The target is the type II restriction enzyme HgiCI: MNYQRSFEDLEFNAIKWWPQELSATVAEASVLPILISSQDLFISILKLSGTHPEQIFDVINAAQISANLFLKHLVVLADYGGEMIKRLGKEFQEIFPRMDSTLEYYMNYTFKGEQYTYIFKKLPIKGLDNSKLAIDGKAIIEIKPLSDLYRDMIMILLYGSTTEQFNLAGLEKCEIGTILGKNEIIYTYITQKYLYVSRITNGANTNSLGQIAQTYVCDILSKYLPNDYSVTRNGKILLSDLNSQDSTKTSFDILVEFADKKVGIEVSFQVTTNSTIERKAGQARDRQNRMHAHYYWIAYVIDGAGNFERSGAVRAICRYSDCTVAYSESEIAVLAAFIQEKFNA

The starting binder is a nanobody, numbered sequentially along its chain: QVQLVESGGALVQPGGSLRLSCAASGFTFSSYWMRWYRQAPGKEREWVAAISSSGSSYTYEDSVKGRFTISRDDARNTVYLQMNSLKPEDTAVYYCAAERWTFQSTMDSGTSEQTYYDHWGQGTQVTVSS

Modelled complex:
């Protein structure tokens, strides 16, 4: 009935934030348990580091927290992910000025109203990424000392927003230095940021928010659909293509089947913005045309505050979708009604 | 015996240059921020420049930016102030200072105690006059 939604209707029915109820069904995160268990120590370090702009390094050493774990906390709080870290590395010489006499790069930054100059000791380096910083996967448990590279990175993540170049490479996100020693706001700021991360997962490395979202949608669809319908995660359909010598199967996040009838479903729930929704939007017209050529249908489950920041992509999906719903149970029930209508005709 | 001994103060003409040195002993130099202050006759002591214990961060008072350079040599326990393009208003006694913040952690109670240490030299006279 109301299966093709406008962006505005979809957003109005969206939950936008990860439901608290789902956090009870989430298994493990790759690094989330160690972040949660070290959070109070991290907060204490920030509270104690408000006197001088480099005081934080003395506090880190006294607290005996590994440098990579401390850096990971800053990366999460700043939302300065691996793509931004790679971009920082690639664009470093374009962003930061260099001393003519020493060829060292530097950053002019502000701490409590006073302007400082920081001389980078290790940066730039080739191929800066999460792997070199040991902040992802099992590498986070390696105990890394506070090297010149970690000092350089920590200074950027603390003070990057105070530089003249703040609009480059996401440095406007690097604001944590402005809250050092401000006890009233540190706890609230950090716990609010970690609520976004903690809602994703604290389970095994094989699970992600995307997989959790797929499982949730599958469970609700199975609740509302007849038992003889097949609901499959990561389902594949063979679609003929004149431009392919060997027709490979087309993947969908969820596939619902009954007899010869099929609905392919794409799911995206993103609390923070990323390019996944734009990739789905770019494929939407072609995927709909190919499904319709076989008398199949395509649907989307789109939610999360981050996705709605990409309105052009979401509008394109709504335009080239047979049914678009948000993530709430009542919204997924509309998707189930659409599937039943098409299958029962 | 904590000591900070400044040297290099002299009489110099406007536009001239001087290099001040401050030799430190009796404390762990690498743990301290080093600062230069100055006091002109009849005026309050004012800060001039500072360099972090790591040597990676530094800052200058506005009137000396671009003319003065602070540096440190931890192997020699010495801080320097290179002063270029000197002006008559730079005439002052220049003091070297070392400062350090430590904390006594009581992480179980959530309290923090910071202890401030400072050490001062006796100063060296810089006079800029024709």

All structures and binding changes described here are computational predictions, not measurements.

## Round 1: W101T

What happens when W101T puts a small threonine in place of a tryptophan in the binder's CDR3 loop?

Result: The variant ranks lower than the starting design, which remains the parent sequence. W101 rests against target T51 and H52 and hydrogen-bonds to the histidine. Threonine only grazes this patch, and the binder shifts. The broad indole ring probably covers a surface that a short side chain cannot.

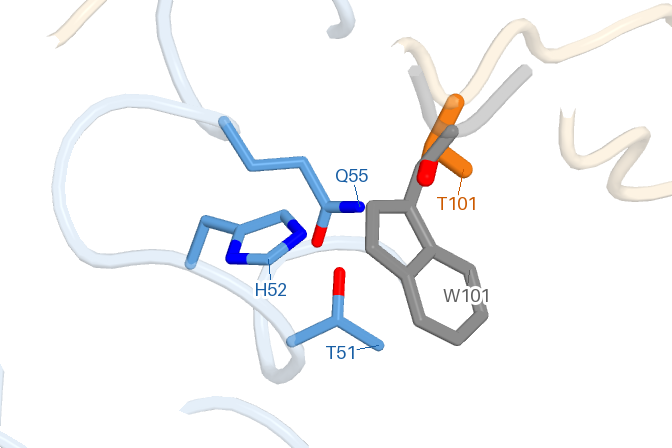
W101T beside target T51, H52 and Q55, with the old side chain in gray, the new one in orange and target residues in blue. Here and below, any dashes link polar atoms that lie close in one sampled model; only those that persist from model to model count as bonds in the text.

## Round 2: S54R

How does S54R, which brings a long, positive side chain into CDR2, affect the ranking?

Result: The ranking is about the same, and the parent sequence stays. The serine's hydrogen bond to target E54 gives way to a salt bridge with target D148 as the binder repositions. The arginine also lies against target R151, so repulsion between like charges, together with the lost bond, may cancel the gain.

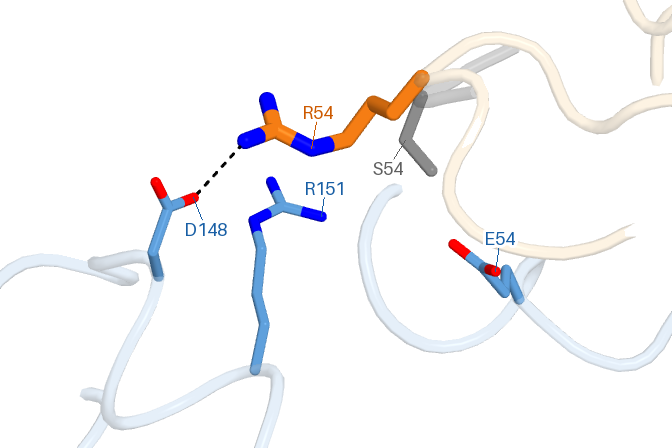
S54R with target E54, D148 and R151.

## Round 3: Q104R

What does Q104R do by giving this CDR3 position a positive charge?

Result: Predicted binding is essentially unchanged, so the replacement is not kept. Neither side chain makes lasting contact with the target. The binder settles differently, with its F103 leaving target L48 for Q55 and D58 and its W33 gaining a hydrogen bond to target H52, to no net benefit.

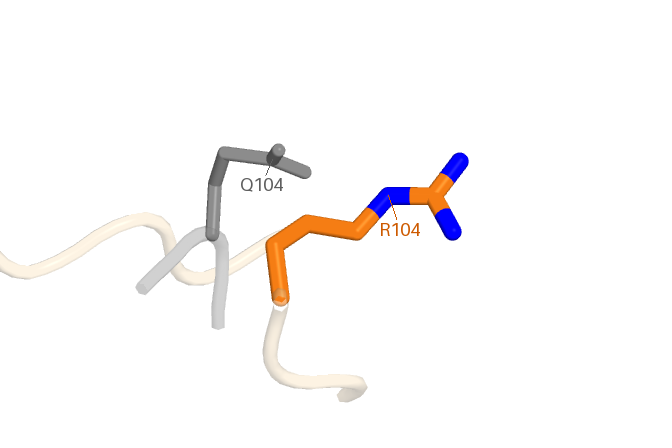
Q104R, with no target residue near enough to show.

## Round 4: Q104K

How does lysine fare at the same position, as Q104K?

Result: It ranks slightly higher and enters the parent sequence. Like glutamine, lysine has no regular partner on the target. The binder moves, and its F103 loses contact with target L48. These contacts do not explain the small gain, and charge alone is an unlikely cause, since arginine makes no difference.

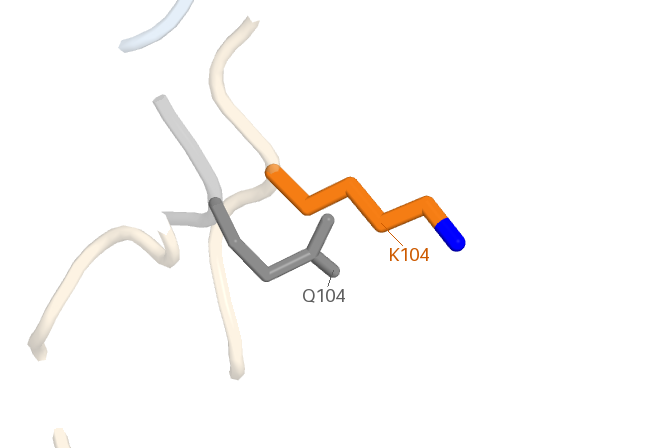
Q104K, with the old binder overlaid on the new pose and no target residue within drawing range.

## Round 5: S52N

What follows when S52N exchanges a hydroxyl in CDR2 for a larger amide?

Result: The replacement is predicted to diminish binding sharply and is dropped. Binder S52 hydrogen-bonds to target E54, whereas the asparagine variant cannot be placed reliably on the target. Asparagine can also donate hydrogen bonds, so the site may depend on serine's size and geometry.

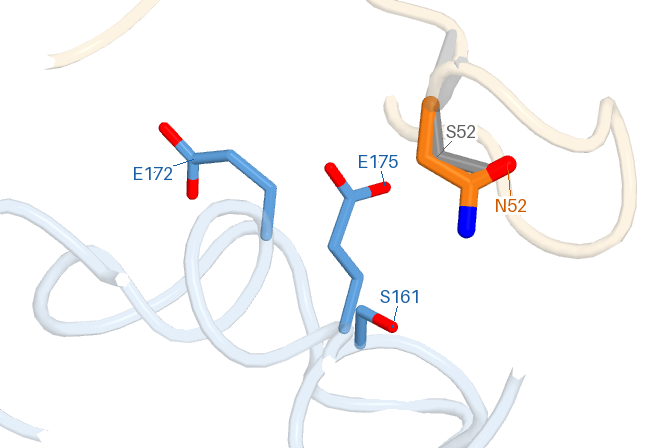
S52N with target S161, E172 and E175, the old binder overlaid on the new pose.

## Round 6: S56N

How does the same exchange play out further along CDR2, as S56N?

Result: This variant ranks lower, so serine stays. Both residues touch target Y118 and form a backbone hydrogen bond with target I119. Asparagine adds contact with target K121, and further contacts appear elsewhere, including a hydrogen bond from binder W101 to target T51. Nothing in these contacts accounts for the decline.

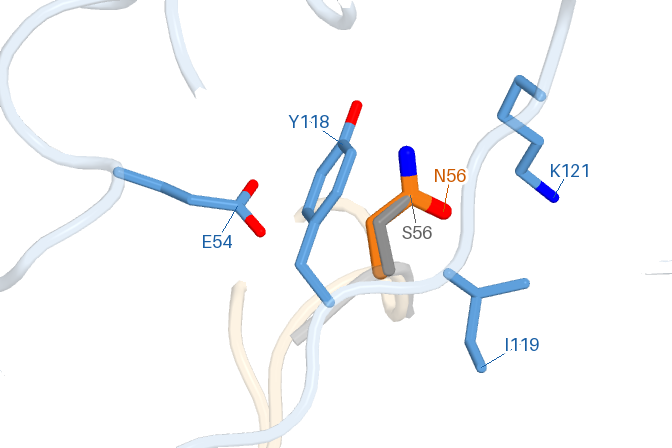
S56N among target E54, Y118, I119 and K121.

## Round 7: S57A

What is the effect of S57A, which removes a hydroxyl from CDR2?

Result: The design ranks far lower and is set aside. In the parent sequence, S57 hydrogen-bonds to target E54 through both backbone and side chain, and its hydroxyl also bonds to target Y109. With alanine, no dependable complex emerges, which suggests that the hydroxyl helps anchor the loop.

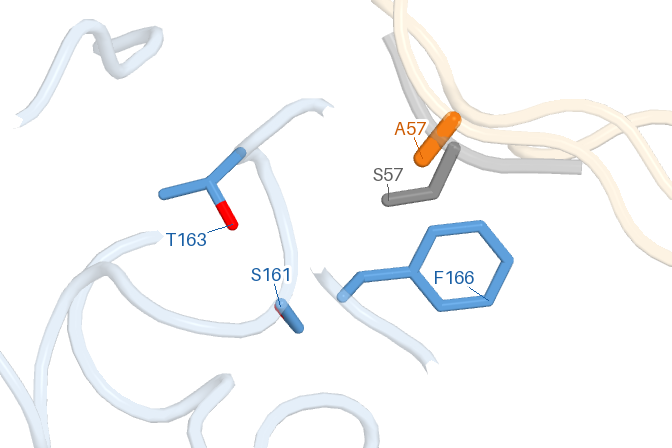
S57A with target S161, T163 and F166, the old binder superimposed on the new pose.

## Round 8: S56E

Where does S56E, with its negative charge in CDR2, place the design?

Result: It ranks far below the parent sequence, which is retained. Serine's contacts with target Y118 and I119 give way to an uncertain binding arrangement. Repulsion from nearby target E54 may contribute, but because neutral asparagine also ranks lower, the position probably prefers a small side chain.

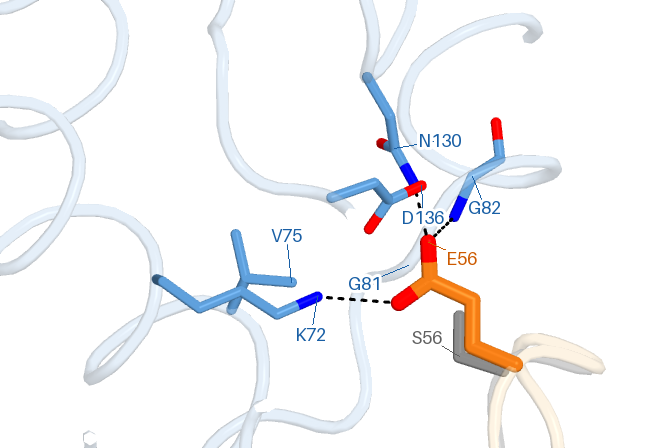
S56E with target residues including K72, V75, N130 and D136, the old binder overlaid on the new pose.

## Round 9: M107V

What comes of M107V, which trades a flexible methionine in CDR3 for a compact, branched valine?

Result: M107V is predicted to boost binding slightly and joins Q104K in the parent sequence. Neither residue consistently touches the target at this stage, and a hydrogen bond between binder K65 and target Q115 disappears. The contacts leave the improvement unexplained.

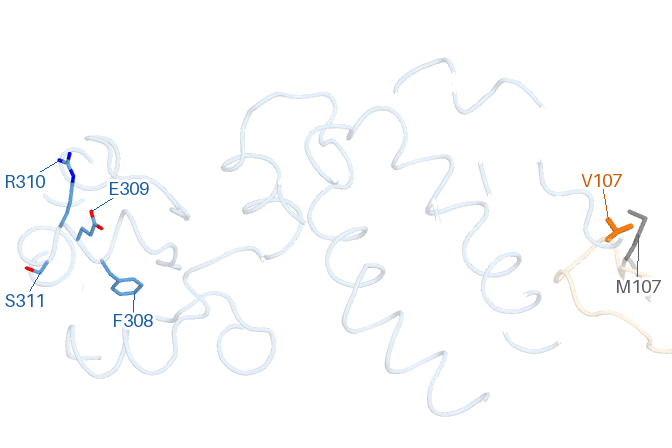
M107V with target F308, E309, R310 and S311.

## Round 10: S52N

How does S52N behave now that the parent sequence carries V107?

Result: Once more it ranks far lower and is not carried forward. With the serine that bonds to target E54 replaced, the binder again finds no well-defined position. The change in CDR3 does not appear to relax this requirement in CDR2.

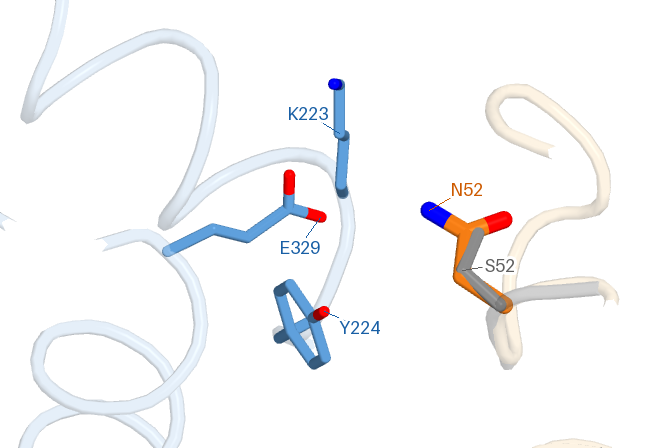
S52N with target K223, Y224 and E329, the old binder superimposed on the new pose.

## Round 11: S105I+T111N

What happens when S105I+T111N introduces a hydrophobic side chain and an amide into CDR3 together?

Result: The pair is predicted to boost binding greatly, and both replacements enter the parent sequence. Binder S105 only brushes target A62, while isoleucine nestles against both A62 and A63 in a target helix. Binder position 111 has no persistent contact before or after. Elsewhere, binder F103 regains target L48, binder V107 meets target D40, and binder S52 fits against target E54.

Isoleucine suits the nonpolar surface of the alanines and is a plausible source of the gain. Neither replacement is tested alone, however, so the credit belongs to the pair.

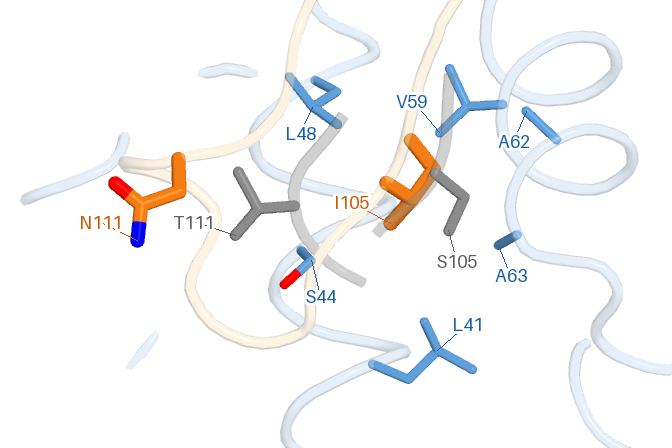
S105I+T111N with target L41, S44, L48, V59, A62 and A63.

## Round 12: S57Y

How does CDR2 respond to S57Y, which carries the hydroxyl on a large aromatic ring?

Result: Predicted binding diminishes steeply, and serine is kept. The variant has no trustworthy placement to compare with serine's bonds to target E54 and Y109. Taken with S57A, this suggests that the position needs a hydroxyl held close to the backbone.

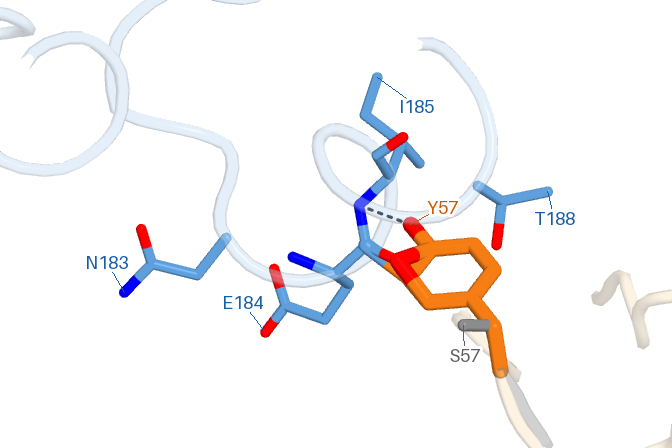
S57Y with target N183, E184, I185 and T188, the old binder overlaid on the new pose.

## Round 13: Y58L

What changes when Y58L swaps an aromatic side chain in CDR2 for an aliphatic one?

Result: Leucine ranks lower and is not adopted. The backbone hydrogen bond with target T117 survives, but tyrosine's packing against target T117 and I119 is lost. Other contacts rearrange, with binder W33 and V107 parting from target E54 and D40, respectively. A flat ring probably covers this strand better than a shorter, branched side chain.

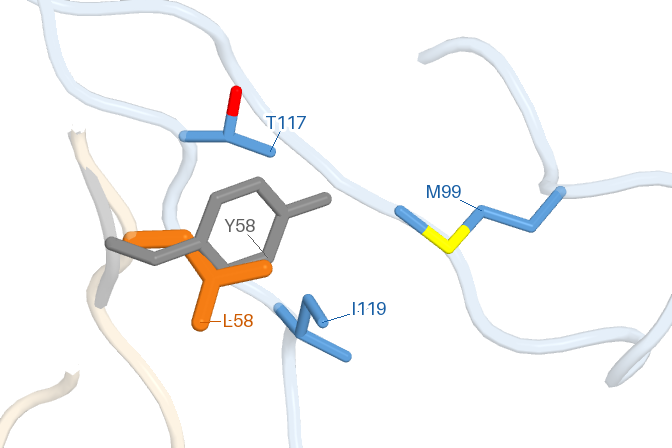
Y58L with target M99, T117 and I119.

## Round 14: W33H+F103H

How does the design fare when W33H+F103H places histidines in CDR1 and CDR3?

Result: It ranks far lower, leaving the parent sequence in place. Binder W33 lies against target H52, P53, E54 and Y116, while binder F103 covers target L48, Q55, D58 and V59. With both histidines, the model cannot settle on a complex. Smaller, more polar rings may fill these sites poorly, though either replacement or both could be responsible.

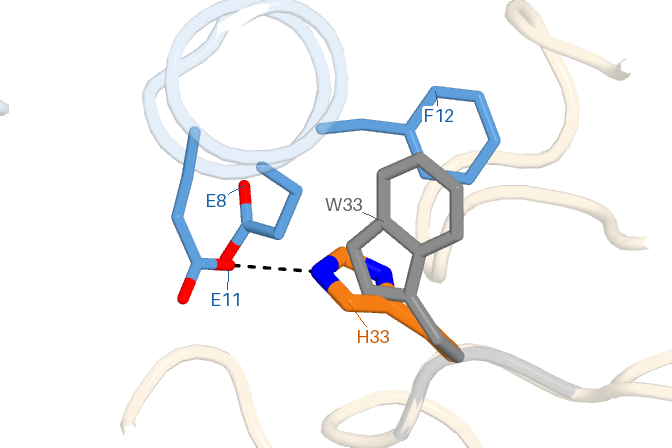
W33H with target E8, E11 and F12, the old binder superimposed on the new pose.

## What the predictions favor

The best design carries Q104K+S105I+M107V+T111N and ranks far higher than the start, with a confidently predicted interface.

Its sequence is: QVQLVESGGALVQPGGSLRLSCAASGFTFSSYWMRWYRQAPGKEREWVAAISSSGSSYTYEDSVKGRFTISRDDARNTVYLQMNSLKPEDTAVYYCAAERWTFKITVDSGNSEQTYYDHWGQGTQVTVSS

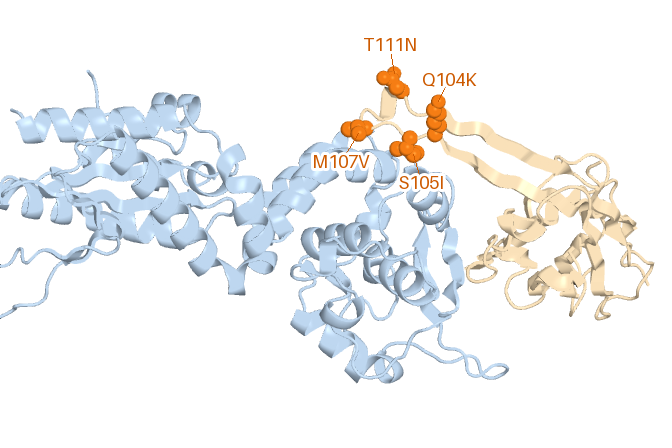
The final complex, with the target in pale blue, the binder in pale orange and side chains that differ from the start as orange spheres.

In CDR2, the predictions favor small serines: binder S52 and S57 to hydrogen-bond with target E54, and binder S56 to sit beside target Y118. The backbones of binder S56 and Y58 pair with the target strand at I119 and T117, where the tyrosine ring adds cover.

Around target H52 and the neighboring helices, they favor large aromatics at binder W101 and, judged only together, W33 and F103. They also favor hydrophobic binder I105 against target A62 and A63, in combination with binder N111. The binder's K104 and V107 bring slight gains with no clear structural cause, and its position 54 tolerates arginine.

The changes to avoid, by these predictions, are enlarging the binder's serines at 52, 56 or 57, removing the hydroxyl at 57, and shrinking the aromatic side chains that lie against the target.